Designing a minibinder against a phage virion morphogenesis protein

The target is a phage virion morphogenesis protein from the Terrabacteria group, possibly a single domain of it. Its site takes in an exposed strand, the helices and loops beside it, and the N-terminal segment.

Target sequence: MGVRISGDLEGLERRLRSMRDLSLRPAARKIGEALVSSSIRRFNEQKAPDGTPWQPLAASTIAPRKRDFTRSGRLRKSAERRLVNRKILIQTARLRNSIAFTVNGTTVAVGTNVVYAATHQFGAKAGAFGRTSRGQAIPFGDIPARPFLGISREDQVEIERILKGGLDTL

Starting binder, 70 residues: MKLFRKFIKKLFKIKKNKDKGSFYLLNIKKLGKIYEILKDFPEYKYINDDDDDDDDEIMEKIVKEVEKND

Here is the predicted structure of the unmutated complex.
Amino acid sequence: MGVRISGDLEGLERRLRSMRDLSLRPAARKIGEALVSSSIRRFNEQKAPDGTPWQPLAASTIAPRKRDFTRSGRLRKSAERRLVNRKILIQTARLRNSIAFTVNGTTVAVGTNVVYAATHQFGAKAGAFGRTSRGQAIPFGDIPARPFLGISREDQVEIERILKGGLDTL
Amino acid sequence: MKLFRKFIKKLFKIKKNKDKGSFYLLNIKKLGKIYEILKDFPEYKYINDDDDDDDDEIMEKIVKEVEKND
């Protein structure tokens, strides 16, 4: 069964065209601000746009401790993960602080220009970026996805509210 | 409107760029046009959650109509 669209589409287009640059720009800026705010909130709450919690990012002591080593003197796997997590935590703070929006015409872009954003958003398998000169995988182990970019249900409601307010006042 | 919110998701696009980070884009002009269409044709404001496939067909036809006039 197909969709029937009736009514005055030409009149609707004329109205939208007359509002395009001036009336939609304030709405686009408000939407950008809301989406940046919600993206930053995901870092504070450590959850994805769909509400799924991230694998935790815990602050930890950087220096190895005696308990970090086995009796044979090898660094325990847990100690290795703790040191990698510290680097990820520092990168995560920089990533959060880099989130911004731009408005180009009537298009809103939300995100960050930090190069490791894609790894945070989508994760990475061990070795996905090649190897060091000493043959170690980059990254050393799998990195789980910790999504921060996206449009949650709450975001959808807010976008609709902002658009309704902007369009109804014209 | 539940259908309008589905359009927000449908028009959402994440761009992955190795050299420039990660962004997603929303075309506010298209979303505004879709909102006005749904406002003028209230029979499409709410579609039951029974079958998302019907929603996809309807949404594609509306997007095509909006893009014809853009």

All structures and effects described here come from computational prediction and may not reflect real binding. Each variant is built on the running best, and its substitutions are carried forward only if it is predicted to do better.

Is F23W+Y35H predicted to enhance affinity, reduce it or leave it alone? To reduce it. Binder F23 lies along target V110 to N113, and binder Y35 rests on target K164 and L167. The variant has no reliable pose, so neither substitution can be singled out.

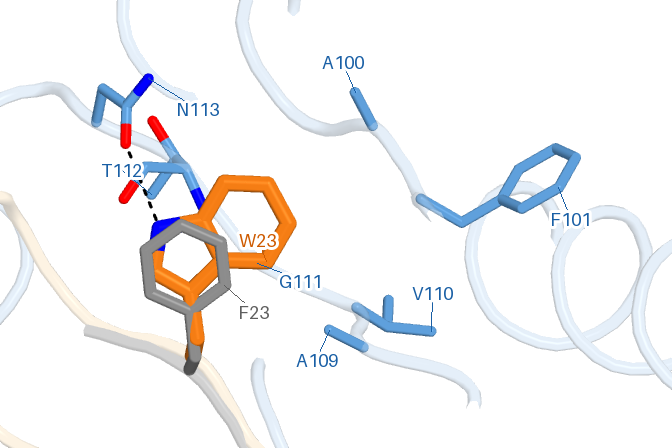
F23W beside target A100, F101 and A109 to N113, with the old side chain gray, the new one orange and the target blue. Dashes in these pictures mark polar contacts in a single prediction; the discussion ignores those that don't recur across predictions.

Were the binder to carry I28K+K33E+E65M, how would it fare? Likely worse, and the model cannot place it with confidence. Binder I28 sits against target A28 and V108, K33 against target L16, and E65 against target L9. A lysine in the nonpolar setting of position 28 is a plausible cost, though untested alone.

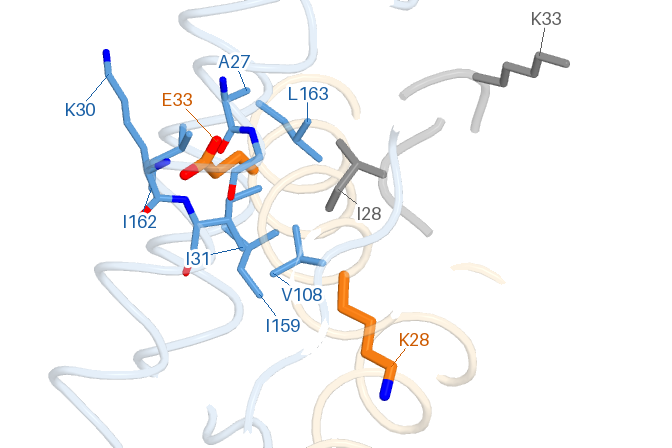
I28K+K33E laid onto the earlier pose, with target A28, I31, V108 and L163.

Does R5D+N27D make a weaker binder? No, predicted binding is about unchanged. Binder position 5 trades a salt bridge with target E160 for a like-charge encounter, but binder K2 picks up the bridge, perhaps compensating. Position 27 only grazes the target either way.

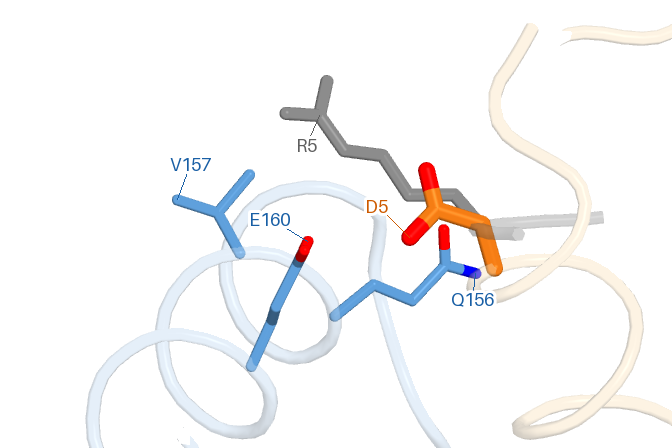
R5D near target Q156, V157 and E160.

Where does D19E+F41M land relative to the running best? On par, by prediction. Binder position 19 stays at the fringe. The methionine gives up the contacts binder F41 makes with target I5 and G7, suggesting that these contribute little here.

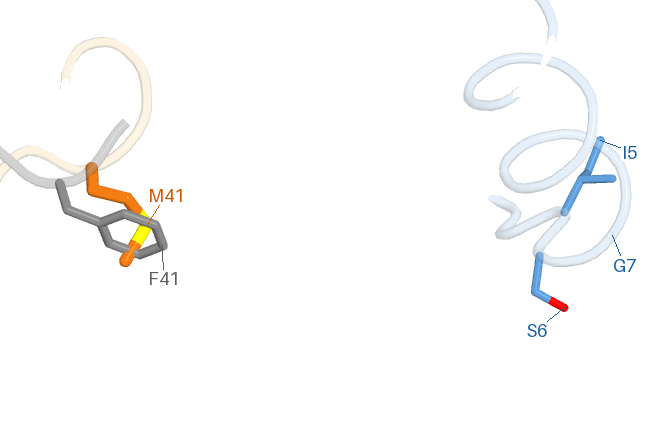
F41M beside target I5, S6 and G7.

How should Y35M+N69D be classed? As neutral for predicted affinity. Binder M35 keeps the tyrosine's contacts with target K164 and L167 and adds E160 and L163, so a ring seems unnecessary. Binder position 69 exchanges a hydrogen bond to target E13 for contact with target L16.

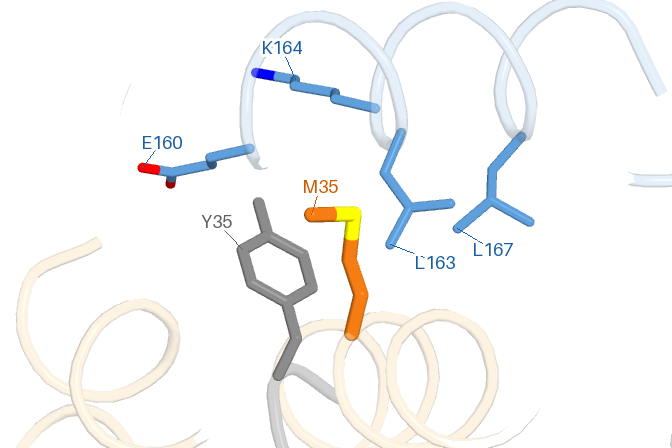
Y35M against target E160, L163, K164 and L167.

How would a binder with N27V+K33Y compare? Likely worse than the running best. Originally binder N27 skims target T106 and T107, and binder K33 leans on target L16. No dependable pose emerges for the variant, leaving the cause open.

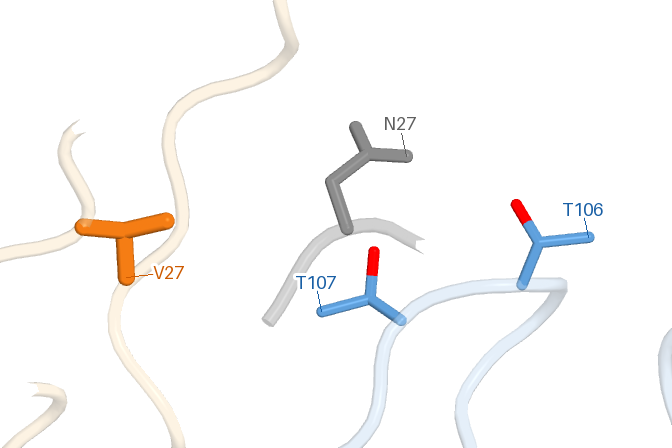
N27V laid onto the earlier pose, near target T106 and T107.

Does L25S+K33M weaken binding? No, it is predicted to strengthen it, and becomes the running best. Binder S25 keeps contact with target A109 but lets go of T107. Binder M33 touches target M19 as well as L16. An uncharged, flexible chain plausibly suits that greasy helix face, though the serine may share the credit.

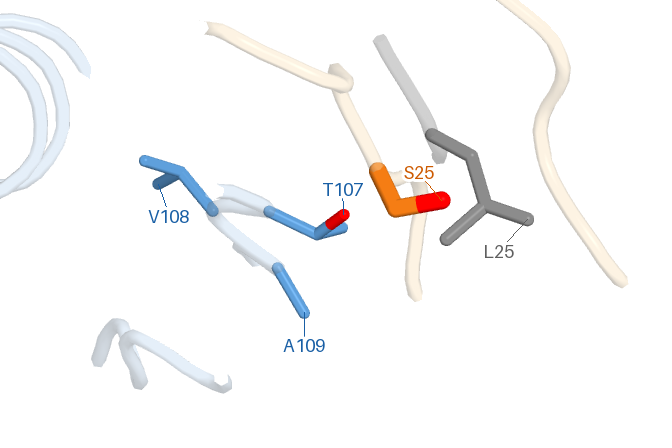
L25S over target T107, V108 and A109.

Where does the F23W+E65L variant fall? Above the running best in the prediction, so both substitutions stay. Binder W23 retains the phenylalanine's contacts, extends to target A100 and A109, and hydrogen bonds to target N113 and the backbone of T112. Binder L65 replaces an acid close to target E13 and packs against that residue and target L9. The earlier setback with F23W may therefore stem from Y35H or from the different background.

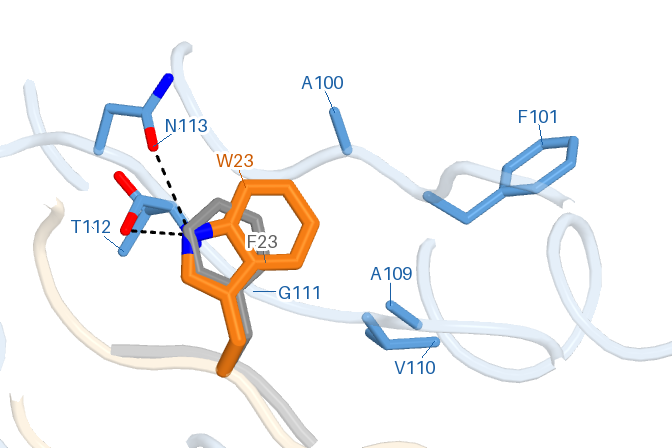
F23W against target A100, F101 and A109 to N113.

What is the expected effect of K20R+L31Q on affinity? A reduction. Binder position 20 drifts from the edge of target T112 and N113 toward V115, while position 31 only brushes target L163 before and after. Such faint contacts do not explain the result.

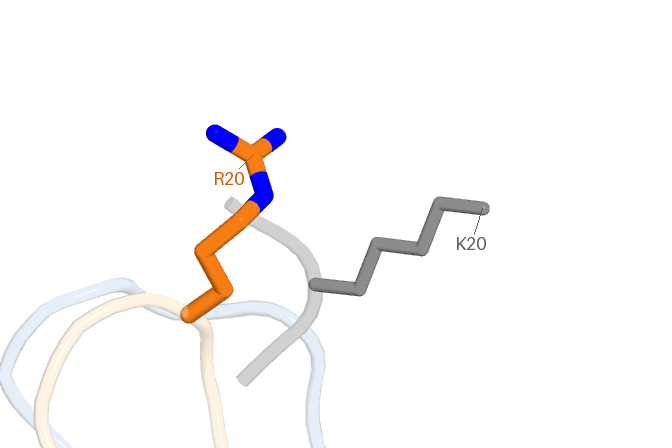
K20R with the old binder laid onto the new pose and no target residue close enough to draw.

If the binder carried I8E+G32M, how would it do? Likely worse. Binder I8 nestles against target I151, Q156 and I159, whereas the glutamate makes no lasting contact, and nearby binder F4 and R5 lose their hold on target E160. Binder M32 reaches target M19, L24, L163 and L167, but any benefit seems outweighed by the loosened first helix.

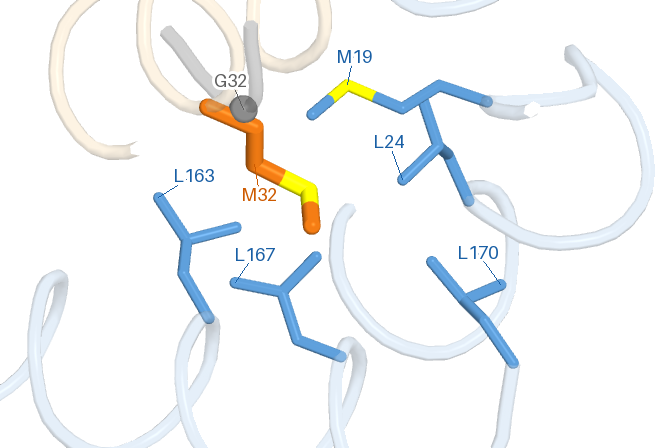
G32M among target M19, L24, L163, L167 and L170.

Is the binder weaker with L26F+M33V? Yes, it is predicted to be far weaker. Binder position 26 keeps its backbone pairing with target V108, but the ring meets target I31 and L35 where the leucine met I151. Binder V33 still touches target L16 and M19. The ring may be too bulky, or the branched valine may unsettle its helix; the contacts alone do not account for so large a drop.

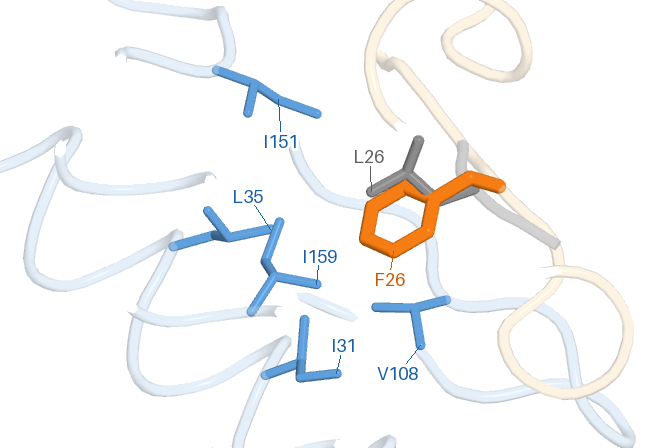
L26F among target I31, L35, V108, I151 and I159.

Where does F4T+K18R+E36K sit against the running best? Below it, as modelled. Threonine loses the packing of binder F4 on target E160 and L163, and the salt bridge from binder R5 to target E160 goes too. Binder K36 keeps contact with target M19 and L167 but brings positive charge near target R15. Either change could outweigh the new contact between binder R18 and target F129.

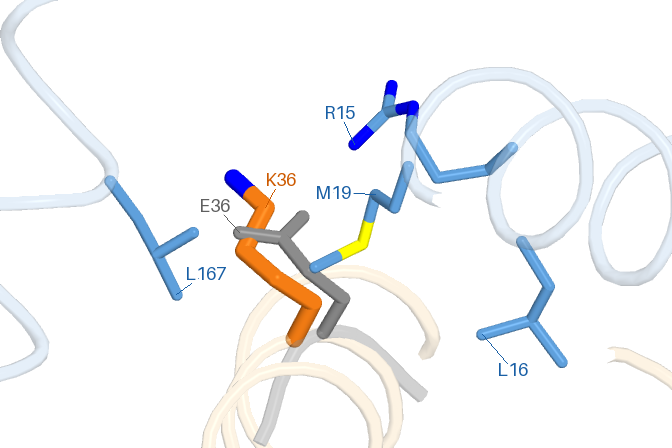
E36K near target R15, L16, M19 and L167.

Is Y24R+I47D enhancing, reducing or neutral? Neutral for predicted affinity. Binder R24 loses the tyrosine's contacts with target L35 and I151 but keeps target L149 and the backbone pairing with V110, which may matter more than the ring. Binder position 47 goes from grazing target M1 to no stable contact.

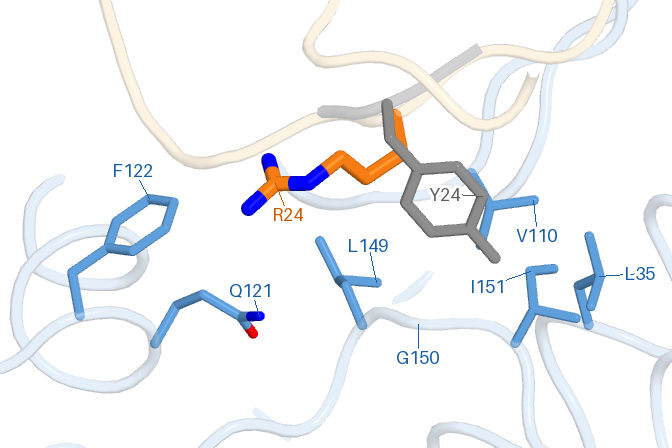
Y24R near target L35, V110, F122, L149 and I151.

Were the binder given K20P+S22L+K61E, how would it fare? Likely better, and all three are kept. Binder L22 preserves the backbone pairing with target T112 and trades the serine's hydrogen bond to target A118 for packing against A117, Q121, F122 and L149. Covering this largely nonpolar patch is a plausible source of the gain. Binder P20 also settles on target N113, and binder E61 packs against target V3 where the lysine bonded to its backbone.

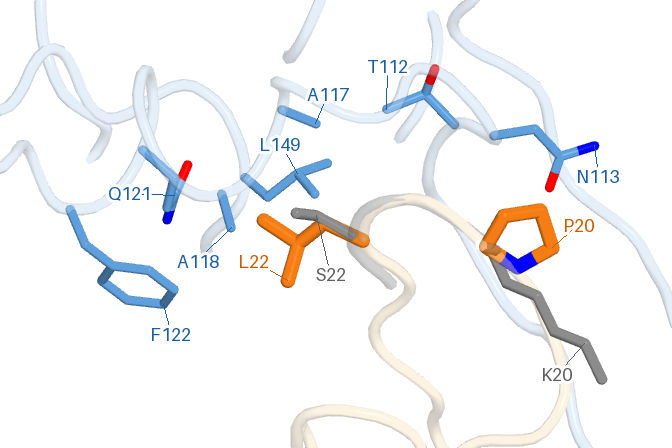
S22L+K20P with target T112, N113, A117, A118, Q121, F122 and L149.

Does I8N+E57R make a weaker binder? Yes, weaker by prediction. Binder N8 keeps target Q156 but loses I151 and I159, while position 57 touches target V3 with either side chain. As with glutamate, a polar residue at position 8 seems a poor match for those isoleucines.

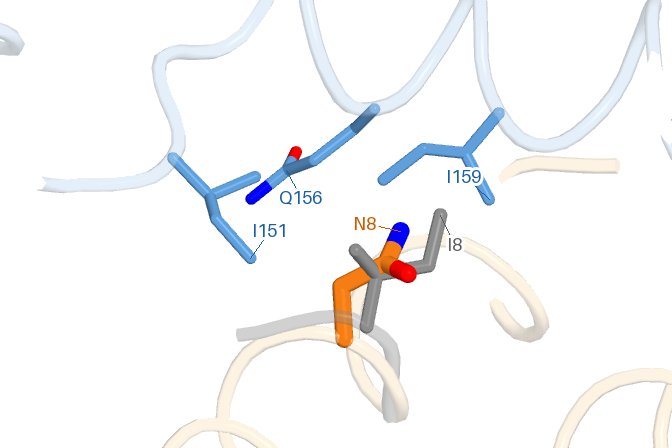
I8N beside target I151, Q156 and I159.

Where does F41Y+E57R land? On par with the running best in the model. Binder Y41 keeps the phenylalanine's contact with target L12 and adds a hydrogen bond to the backbone of target D8, while binder R57 hardly reaches target V3. That E57R is tolerated here points to I8N as the previous variant's problem.

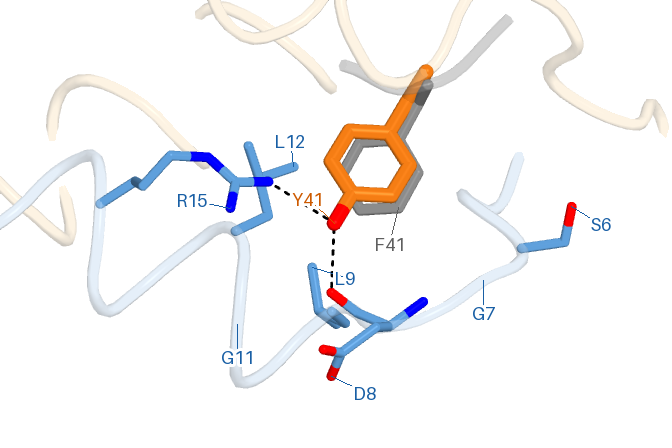
F41Y near target D8, L9, G11, L12 and R15.

How does E36V+Y44L+D70M affect predicted affinity? It enhances it, giving a new running best. Binder V36 adds target R15 to the glutamate's contact with M19, and binder L44 adds target G7 to the tyrosine's contact with I5. Position 70 remains marginal, near target R20. Closer nonpolar packing may explain the gain, but no substitution is isolated.

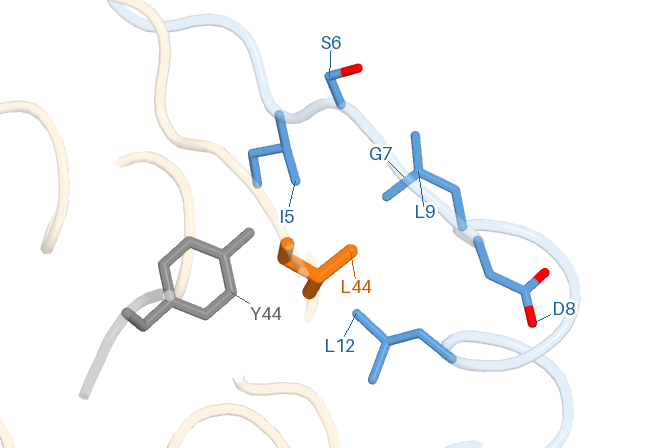
Y44L with the old binder laid onto the new pose, near target I5, G7 and L12.

With K15D+G32A+D40E, how would the binder fare? Likely on par, so the running best stands. Binder A32 packs against target L163 and L167, which the glycine scarcely reached. Binder E40 keeps the aspartate's salt bridge to target R15, and position 15 stays peripheral.

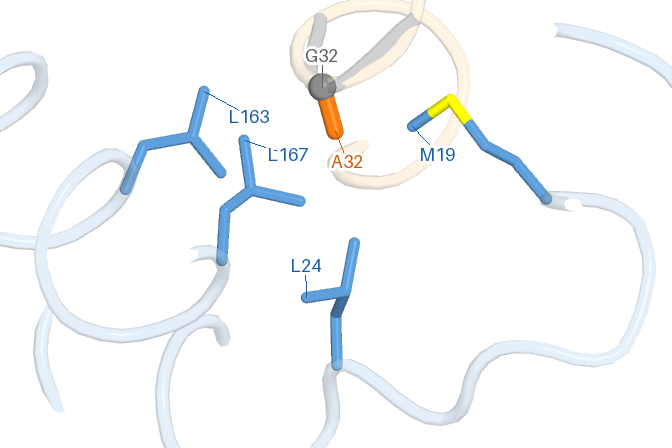
G32A near target M19, L24, L163 and L167.

The best design overall carries K20P+S22L+F23W+L25S+K33M+E36V+Y44L+K61E+E65L+D70M. It is predicted to bind far better than the start, with a confidently modelled interface.

Final sequence: MKLFRKFIKKLFKIKKNKDPGLWYSLNIKKLGMIYVILKDFPELKYINDDDDDDDDEIMEEIVKLVEKNM

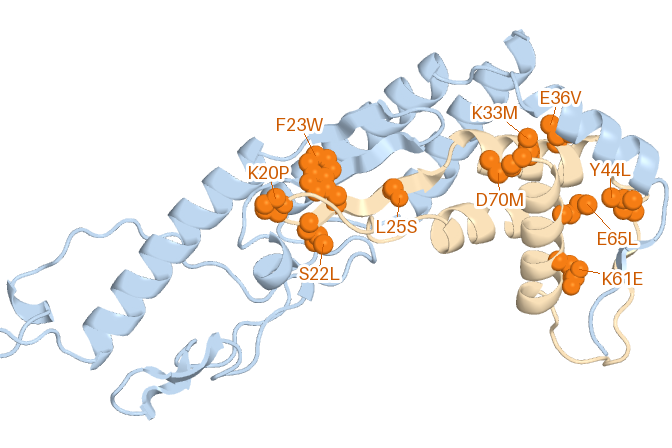
The final complex, target pale blue and binder pale orange, with side chains that differ from the start as orange spheres.

What does this target want from a binder? The predictions favor a strand whose backbone, at binder positions 22, 24 and 26, pairs with target T112, V110 and V108. Along it they favor leucine at 22 for the patch around target F122, tryptophan at 23 for packing and hydrogen bonds, and leucine at 26, followed by isoleucine at 28. In the binder's first helix they favor nonpolar F4 and I8, facing target L163, I151 and I159. Against the target helix running from L12 to M19, they favor methionine at binder position 33, valine at 36 and leucine at 65, with an acid at 40 for target R15. Binder positions 24 and 41 appear more forgiving.

The predictions argue against polar residues at binder position 8 and, less firmly because the substitutions came in groups, against a small polar residue at 4, a ring at 26, and lysine at 28 or 36. Extra contacts alone do not guarantee better predicted binding.